# Designing a nanobody against an ABM domain-containing protein

The target is an ABM domain-containing protein from Planctomycetota.

Target sequence: MSVLSVFHIEVHPEQEKAFVADVLATFPIAQKQKGLKGAKAYVPVGEKYKYLLITEWESEKDIKNWMENPDHKKVIAKAGKYVKDHCIKRYSPK

Starting nanobody, numbered sequentially: QVQLVESGGGLVQAGGSLRLSCTASGYIDSIIRMAWYRQAPGKERELVAAISSDGSTDYADSVKGRFTISRDNTKNTVSLQMDSLKPEDTAVYYCNALAVLGSRILLEMFWGQGTQVTVSS

This is the structural model for those sequences.
Amino acid sequence: MSVLSVFHIEVHPEQEKAFVADVLATFPIAQKQKGLKGAKAYVPVGEKYKYLLITEWESEKDIKNWMENPDHKKVIAKAGKYVKDHCIKRYSPK
Amino acid sequence: QVQLVESGGGLVQAGGSLRLSCTASGYIDSIIRMAWYRQAPGKERELVAAISSDGSTDYADSVKGRFTISRDNTKNTVSLQMDSLKPEDTAVYYCNALAVLGSRILLEMFWGQGTQVTVSS
Repeated sequence: MSVLSVFHIEVHPEQEKAFVADVLATFPIAQKQKGLKGAKAYVPVGEKYKYLLITEWESEKDIKNWMENPDHKKVIAKAGKYVKDHCIKRYSPK
Repeated sequence: QVQLVESGGGLVQAGGSLRLSCTASGYIDSIIRMAWYRQAPGKERELVAAISSDGSTDYADSVKGRFTISRDNTKNTVSLQMDSLKPEDTAVYYCNALAVLGSRILLEMFWGQGTQVTVSS
């Protein structure tokens, strides 16, 4: 069953360039991961320093494997410096 | 509006060669990575080869030494040279691109419609 991961992030203004660089480096790594169906990164209308990251996966197991990927974990370990606030939700079709 | 257009598929005998091409059109700020995937009947879609903007490449083990991915940066075109083809290479081949867009979309992944490759024994 396909799964959509929706990740809302607010970043510190002084860290925005570093955050964007990490997003651009992380998505090609995700592209190699088994089960990735789609990926998008957006910014909210009329708001600054906030990002919406959307990935679609073949299964929840594929997301779990992605979260355990060592290269992805390295990026996550740096995220504490960038992120002021965040929210992540997972969705599946009914 | 970004569009990926594949060409070069067809029917070939085992041991033969084909060259696939894929061109990305529409507004793109830059392309981070282009790839070829394939899907045979009854099987999951699998990565065949990919090339990143820095020129680095990845290949599935089953095609190493037989397939070569290359990119023409001036035309946003990726090619897959497929040599020593086997019946097991028969599949629909899909172009895939991860691109940075200059509008409200910072980054998006795109798929082509696919091109059939059939290798007869």

Every structure and binding outcome here comes from computation rather than experiment.

## CDR3 along the target's strand

Variant 1. Do the binder mutations Arg104→Ile, Leu107→Phe and Met109→Leu compromise binding?

Result: Yes, predicted binding falls sharply from the starting design, which remains the current lead. Originally, Arg104 hydrogen-bonds to the backbone of target Val43 and Pro44, Leu107 rests on target Phe27, and Met109 covers target Leu36, Gly38 and Ala39. The variant has no reliable pose, so its contacts are unknown.

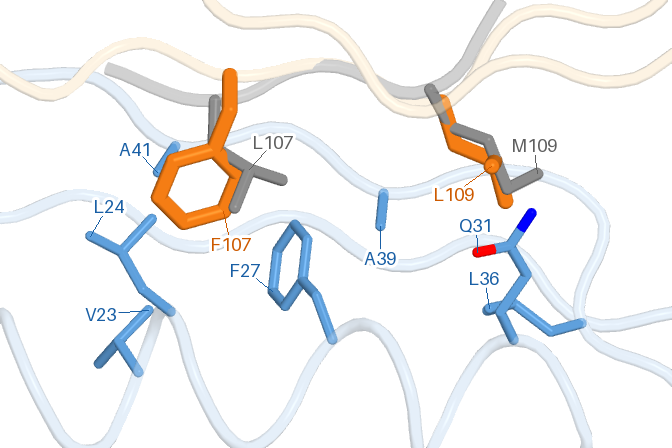
Leu107→Phe and Met109→Leu near target Phe27, Leu36 and Ala39, with old side chains gray, new ones orange and target residues blue. These views use one predicted model apiece and draw its polar contacts as dashes; the discussion ignores those that don't recur across predictions.

Variant 2. What is the binding outcome of Leu98→Ile with Leu106→Gln?

Result: A large predicted reduction, with no dependable pose. In the current lead, Leu98 lies against target Phe27 and Pro28, and Leu106 against target Ala41 and Tyr51. Earlier branching or a polar amide may suit these nonpolar surfaces poorly.

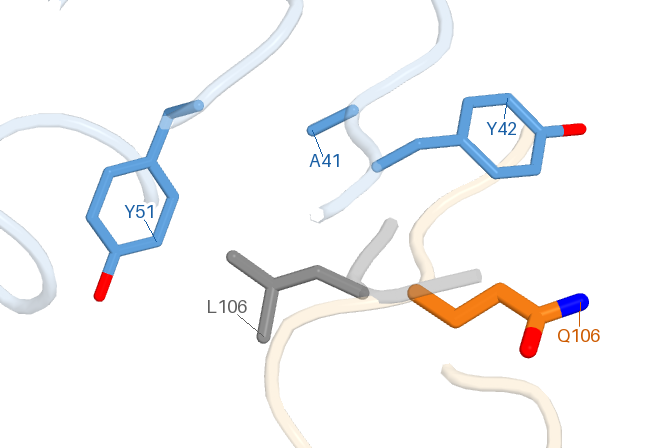
Leu106→Gln beside target Ala41, Tyr42 and Tyr51.

Variant 3. Could Asn96→Gln with Leu107→Phe cost the binder some grip?

Result: Yes, the modelled grip loosens greatly, and the pose is uncertain. Asn96 hydrogen-bonds to target Gln31, while Leu107 pairs its backbone with target Ala41. Both replacements are larger and might crowd these contacts.

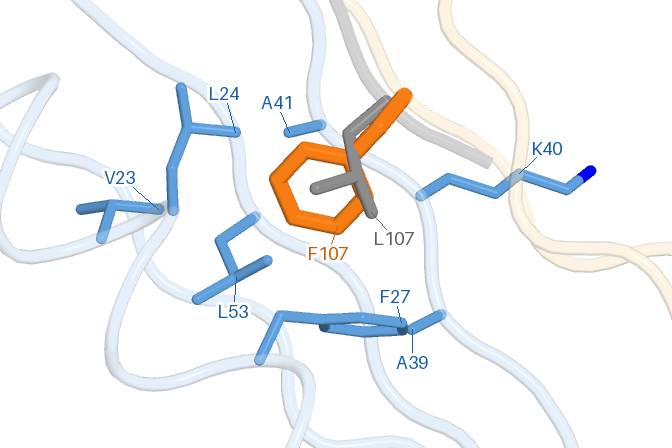
Leu107→Phe among target Leu24, Phe27 and Ala41.

Variant 4. Do Arg104→Tyr, Ile105→Thr and Leu107→Arg weaken binding?

Result: Yes, severely, in the prediction. Ile105 normally leans on target Tyr42 and Leu107 on target Phe27. Polarity and charge may be costly there, though no trustworthy pose emerges to show it.

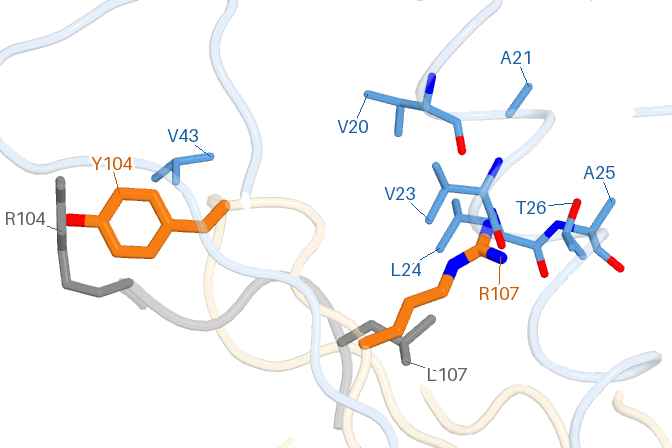
Arg104→Tyr and Leu107→Arg laid onto the earlier pose, with target Val20, Leu24 and Val43.

Variant 5. How does binding respond to Ile105→Val with Leu107→Ser?

Result: Predicted binding drops steeply, without a settled pose. Valine keeps a branched hydrocarbon for target Tyr42, whereas serine gives up most of the side chain that meets target Phe27. Serine is the likelier cause, but is not tested alone.

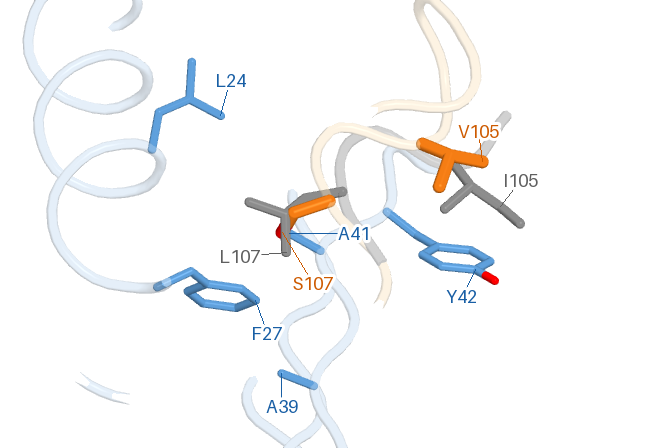
Ile105→Val and Leu107→Ser near target Phe27, Ala41 and Tyr42.

## CDR1, CDR2 and position 104

Variant 6. Could Asp58→Arg, Arg104→Tyr and Glu108→Leu loosen the binder's hold?

Result: Yes, the computed hold is far weaker, and the pose unresolved. Asp58 in CDR2 forms a salt bridge with target Lys32, and Glu108 lies along target Lys40. Removing acids beside these lysines, and making one position positive, plausibly spoils the charge match.

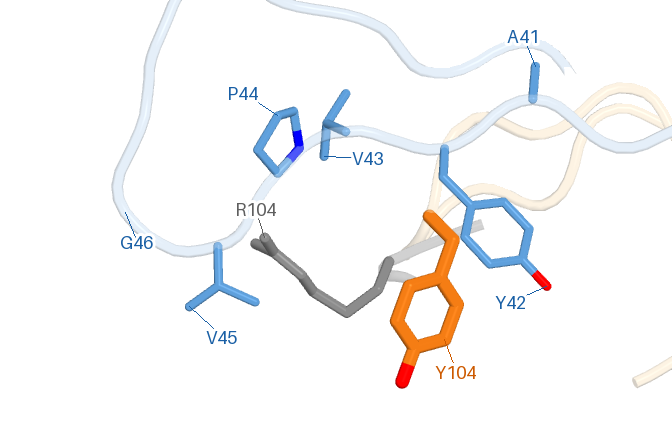
Arg104→Tyr laid onto the earlier pose, beside target Val43, Pro44 and Val45.

Variant 7. Does Ile32→Leu with Arg104→Gly compromise binding?

Result: Yes, predicted binding declines, with no reliable pose. Ile32 in CDR1 only grazes target Leu24 and Pro28. Glycine removes the side chain reaching target Val43 through Val45, but the two effects cannot be separated.

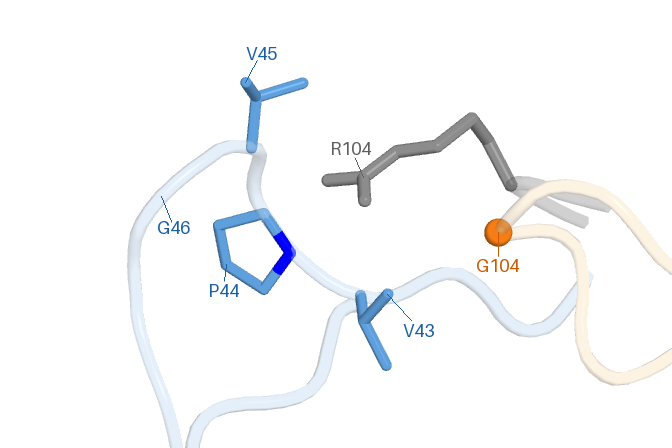
Arg104→Gly beside target Val43, Pro44 and Val45.

Variant 8. What is the outcome of Arg104→Asp with Leu107→Arg?

Result: A large reduction in predicted binding, leaving the starting design as the current lead. No dependable pose is found. Aspartate lacks arginine's hydrogen-bond donors, and position 107 again brings charge to the nonpolar ring of target Phe27.

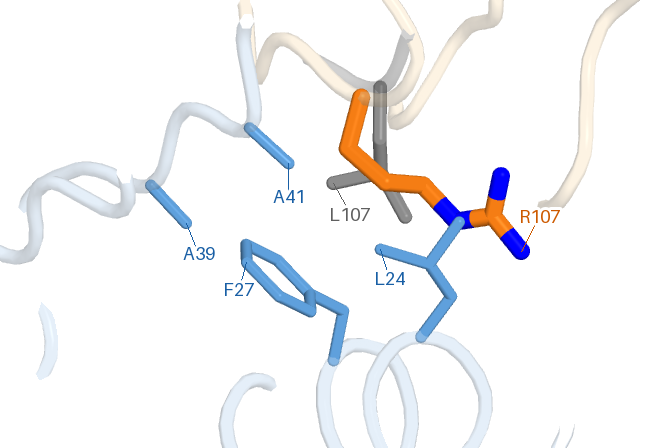
Leu107→Arg near target Leu24, Phe27 and Ala41.

Variant 9. Could Arg33→Thr, Ser52→Asp and Arg104→Gly cost the binder some grip?

Result: No, the predicted grip tightens, and this becomes the current lead. Arg33 placed a positive charge close to target Lys32. Threonine removes it and keeps the hydrogen bond to target Gln31, while Asp52 forms a salt bridge with Lys32, where serine had no lasting contact. Better charge pairing probably helps, although no mutation is isolated.

Gly104 loses arginine's contacts. Binder Ile105 moves from target Tyr42 to Val20 and Tyr51, and binder Leu106 lets go of target Ala41.

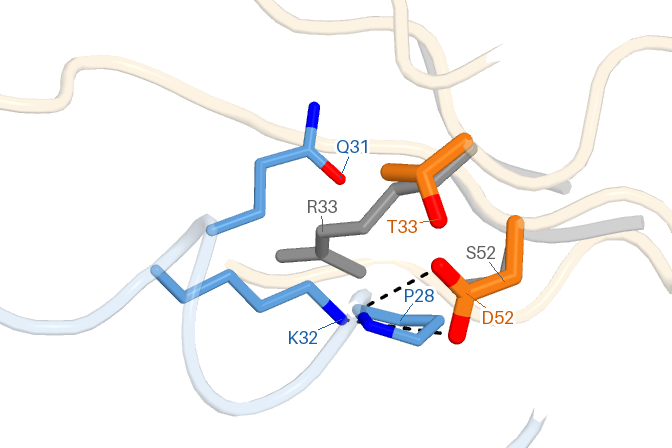
Arg33→Thr and Ser52→Asp around target Pro28, Gln31 and Lys32.

## CDR3 between helix and strand

Variant 10. Do Ala97→Thr, Leu98→Val and Glu108→Leu impair binding?

Result: Yes, predicted binding is far below the current lead's, and the pose is uncertain. Ala97 only brushes target Gln31, but Leu98 covers target Phe27, Pro28 and Gln31, which valine may be too short to do. Leucine at 108 cannot reproduce glutamate's side-chain hydrogen bonding, which in the lead likely reaches target Tyr42.

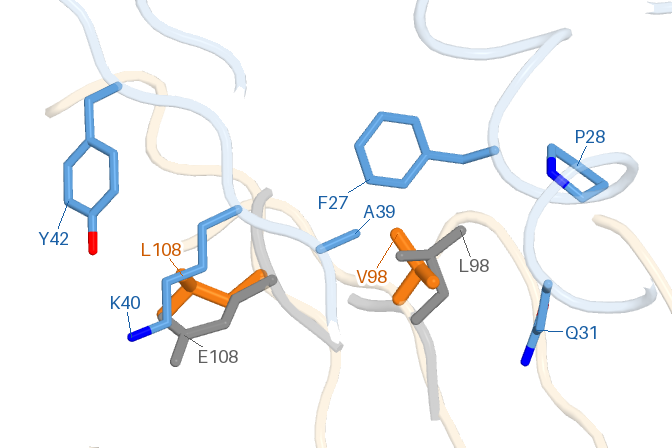
Leu98→Val and Glu108→Leu with target Phe27, Pro28, Lys40 and Tyr42.

Variant 11. What happens to binding with Leu107→Lys and Met109→Thr?

Result: A large predicted loss, with no credible pose. Lysine brings charge toward target Phe27. Threonine probably cannot match methionine's reach across target Gln31 and Leu36 through Ala39.

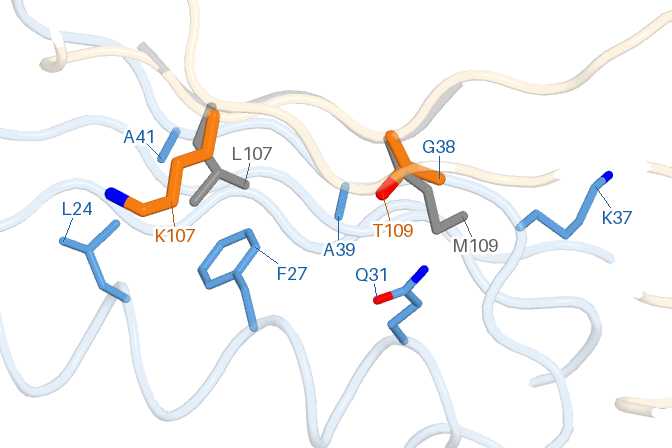
Leu107→Lys and Met109→Thr laid onto the earlier pose, near target Phe27, Gly38 and Ala39.

Variant 12. Could Ala97→Val with Ile105→Val loosen the grip?

Result: No, the modelled grip strengthens, and both mutations enter the current lead. Val97, like alanine, hardly meets target Gln31. Position 105 shifts from target Val20 and Tyr51 to Lys40 and Tyr42. Binder Leu106 leaves Tyr42 for the target helix at Val20, Val23 and Leu24, and binder Glu108 loses its hydrogen bond to Tyr42. The new hydrophobic packing may explain the gain.

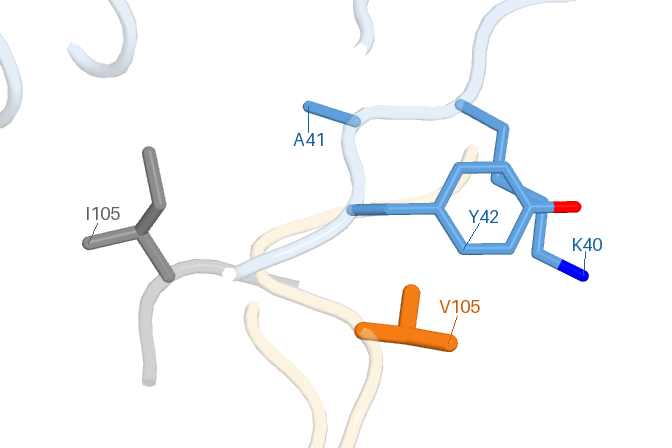
Ile105→Val beside target Lys40, Ala41 and Tyr42, with the old binder laid onto the new pose.

Variant 13. Does Asp52→Glu with Val105→Ile compromise binding?

Result: Yes, predicted binding weakens, so variant 12 stays the current lead. Glu52 keeps the salt bridge to target Lys32. Ile105 touches target Tyr42 but no longer Lys40, and binder Leu106 loses the target helix, a plausible source of the decline.

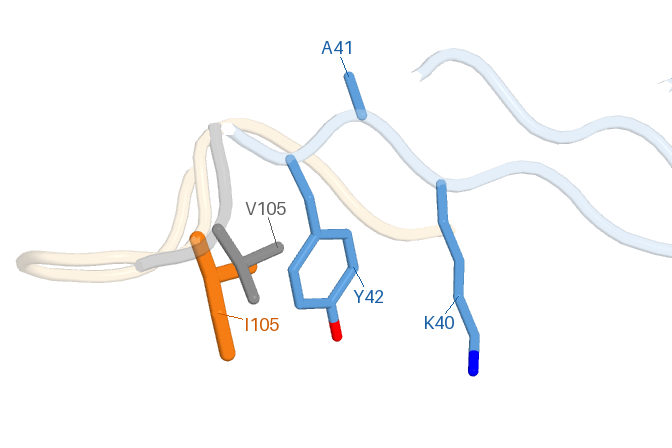
Val105→Ile against target Lys40, Ala41 and Tyr42.

## The interface rim and helix face

Variant 14. What is the binding outcome of Asp29→Lys with Ser103→Arg?

Result: A predicted improvement, making this the current lead. Neither position, in CDR1 and CDR3 respectively, holds a stable contact with the target before or after. The contacts do not explain the gain.

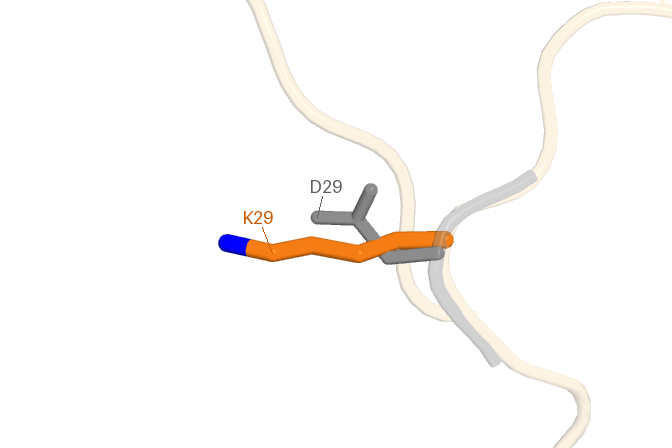
Asp29→Lys, with no target residue near enough to be drawn.

Variant 15. Could Thr33→Phe with Leu98→Lys cost the binder its hold?

Result: Yes, the predicted hold weakens greatly, and no reliable pose remains. A bulky ring may not fit where Thr33 meets target Gln31, and lysine puts charge where Leu98 covers target Phe27 and Pro28.

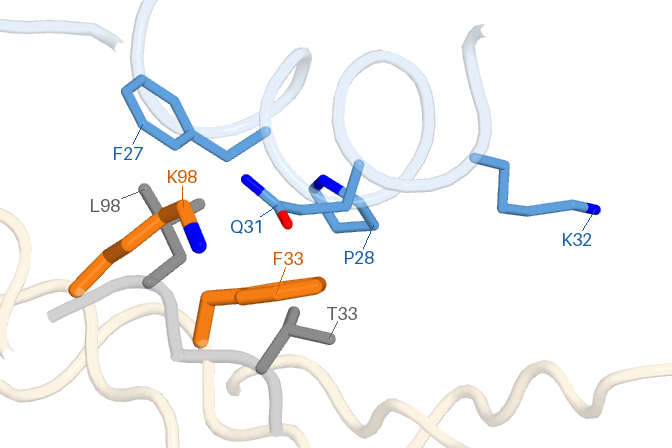
Thr33→Phe and Leu98→Lys near target Phe27, Pro28, Gln31 and Lys32.

Variant 16. Does Leu107→Phe with Met109→Gln harm binding?

Result: Yes, heavily, by computation, and the pose is unresolved. Leu107 now nestles among target Leu24, Phe27 and Ala41, perhaps too snugly for a ring. Glutamine has roughly methionine's length but is more polar, a likely drawback beside target Leu36.

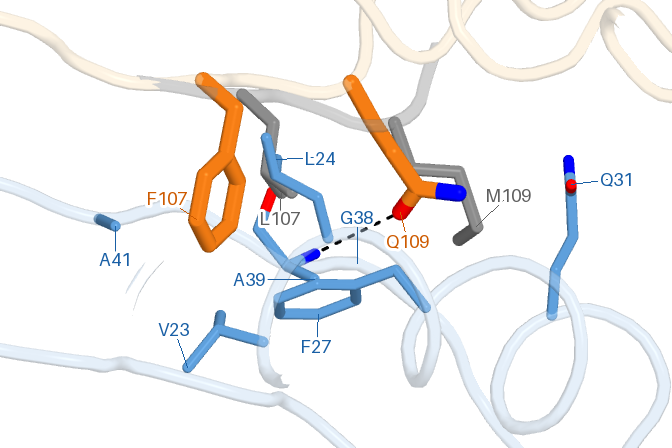
Leu107→Phe and Met109→Gln near target Leu24, Phe27, Gly38 and Ala41.

Variant 17. How does Ala50→Arg with Val105→Ile affect binding?

Result: Predicted binding is reduced. Ala50 in CDR2 only skims target Lys32, whereas arginine presses a like charge against it. Binder Leu47 loses Lys32, and binder Tyr37 loses its hydrogen bond to the backbone of target Gln31, although binder Thr33 gains one to that residue. Ile105 keeps valine's contacts, so repulsion is the more visible explanation.

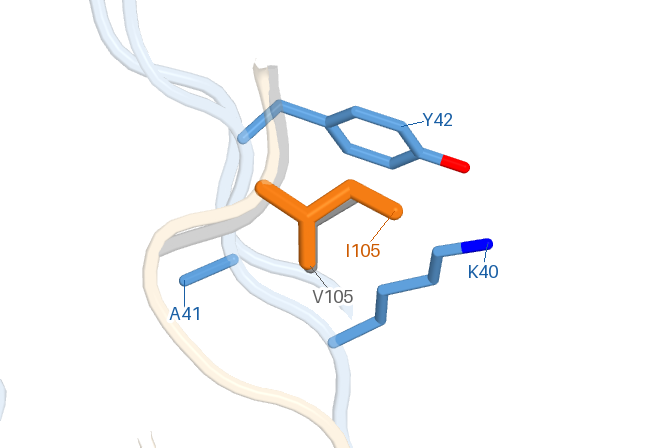
Val105→Ile beside target Lys40, Ala41 and Tyr42.

Variant 18. Could Asn96→Glu, Leu98→Ser and Gly104→Pro cost the binder some grip?

Result: Yes, the predicted grip is much looser. Glu96 still hydrogen-bonds to target Gln31, and Pro104 keeps the backbone bond that glycine makes to target Val43 in the current lead. Ser98 retains target Phe27 but loses Pro28. Binder Asp52 also loses its salt bridge, and binder Leu106 and Leu107 lose some packing, suggesting a wider disturbance.

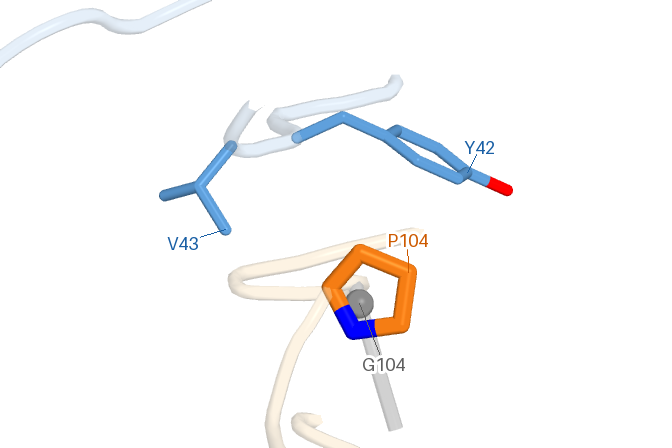
Gly104→Pro beside target Tyr42 and Val43.

## What this target wants

Variant 14 is the best design, with a confidently modelled interface and far better predicted binding than the start. It carries Asp29→Lys, Arg33→Thr, Ser52→Asp, Ala97→Val, Ser103→Arg, Arg104→Gly and Ile105→Val.

Final sequence: QVQLVESGGGLVQAGGSLRLSCTASGYIKSIITMAWYRQAPGKERELVAAIDSDGSTDYADSVKGRFTISRDNTKNTVSLQMDSLKPEDTAVYYCNVLAVLGRGVLLEMFWGQGTQVTVSS

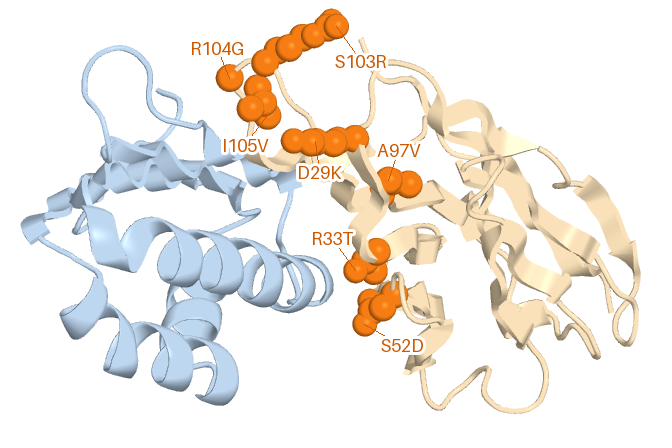
The final complex, with the target pale blue, the binder pale orange and side chains that differ from the start as orange spheres.

The predictions favor a CDR3 whose backbone pairs with the target strand at Ala39, Ala41 and Val43, with hydrophobic side chains covering the adjoining helix. Binder Leu98 meets target Phe27 and Pro28, Leu106 and Leu107 cover target Val20, Val23, Leu24 and Phe27, and Met109 reaches target Leu36. Valine at binder position 105 appears to suit target Lys40 and Tyr42, while position 104 can do without a side chain.

They also favor acids facing the target's lysines: binder Asp52 at Lys32, Glu44 at Lys34 and Glu108 at Lys40. Target Gln31 is served by the compact polar binder residues Thr33 and Asn96, and by a hydrogen bond from Tyr37 to its backbone.

The predictions argue against positive charge near target Lys32 and against replacing binder Leu98, Leu106, Leu107 or Met109, even conservatively. Because mutations always come in groups, these preferences remain inferences.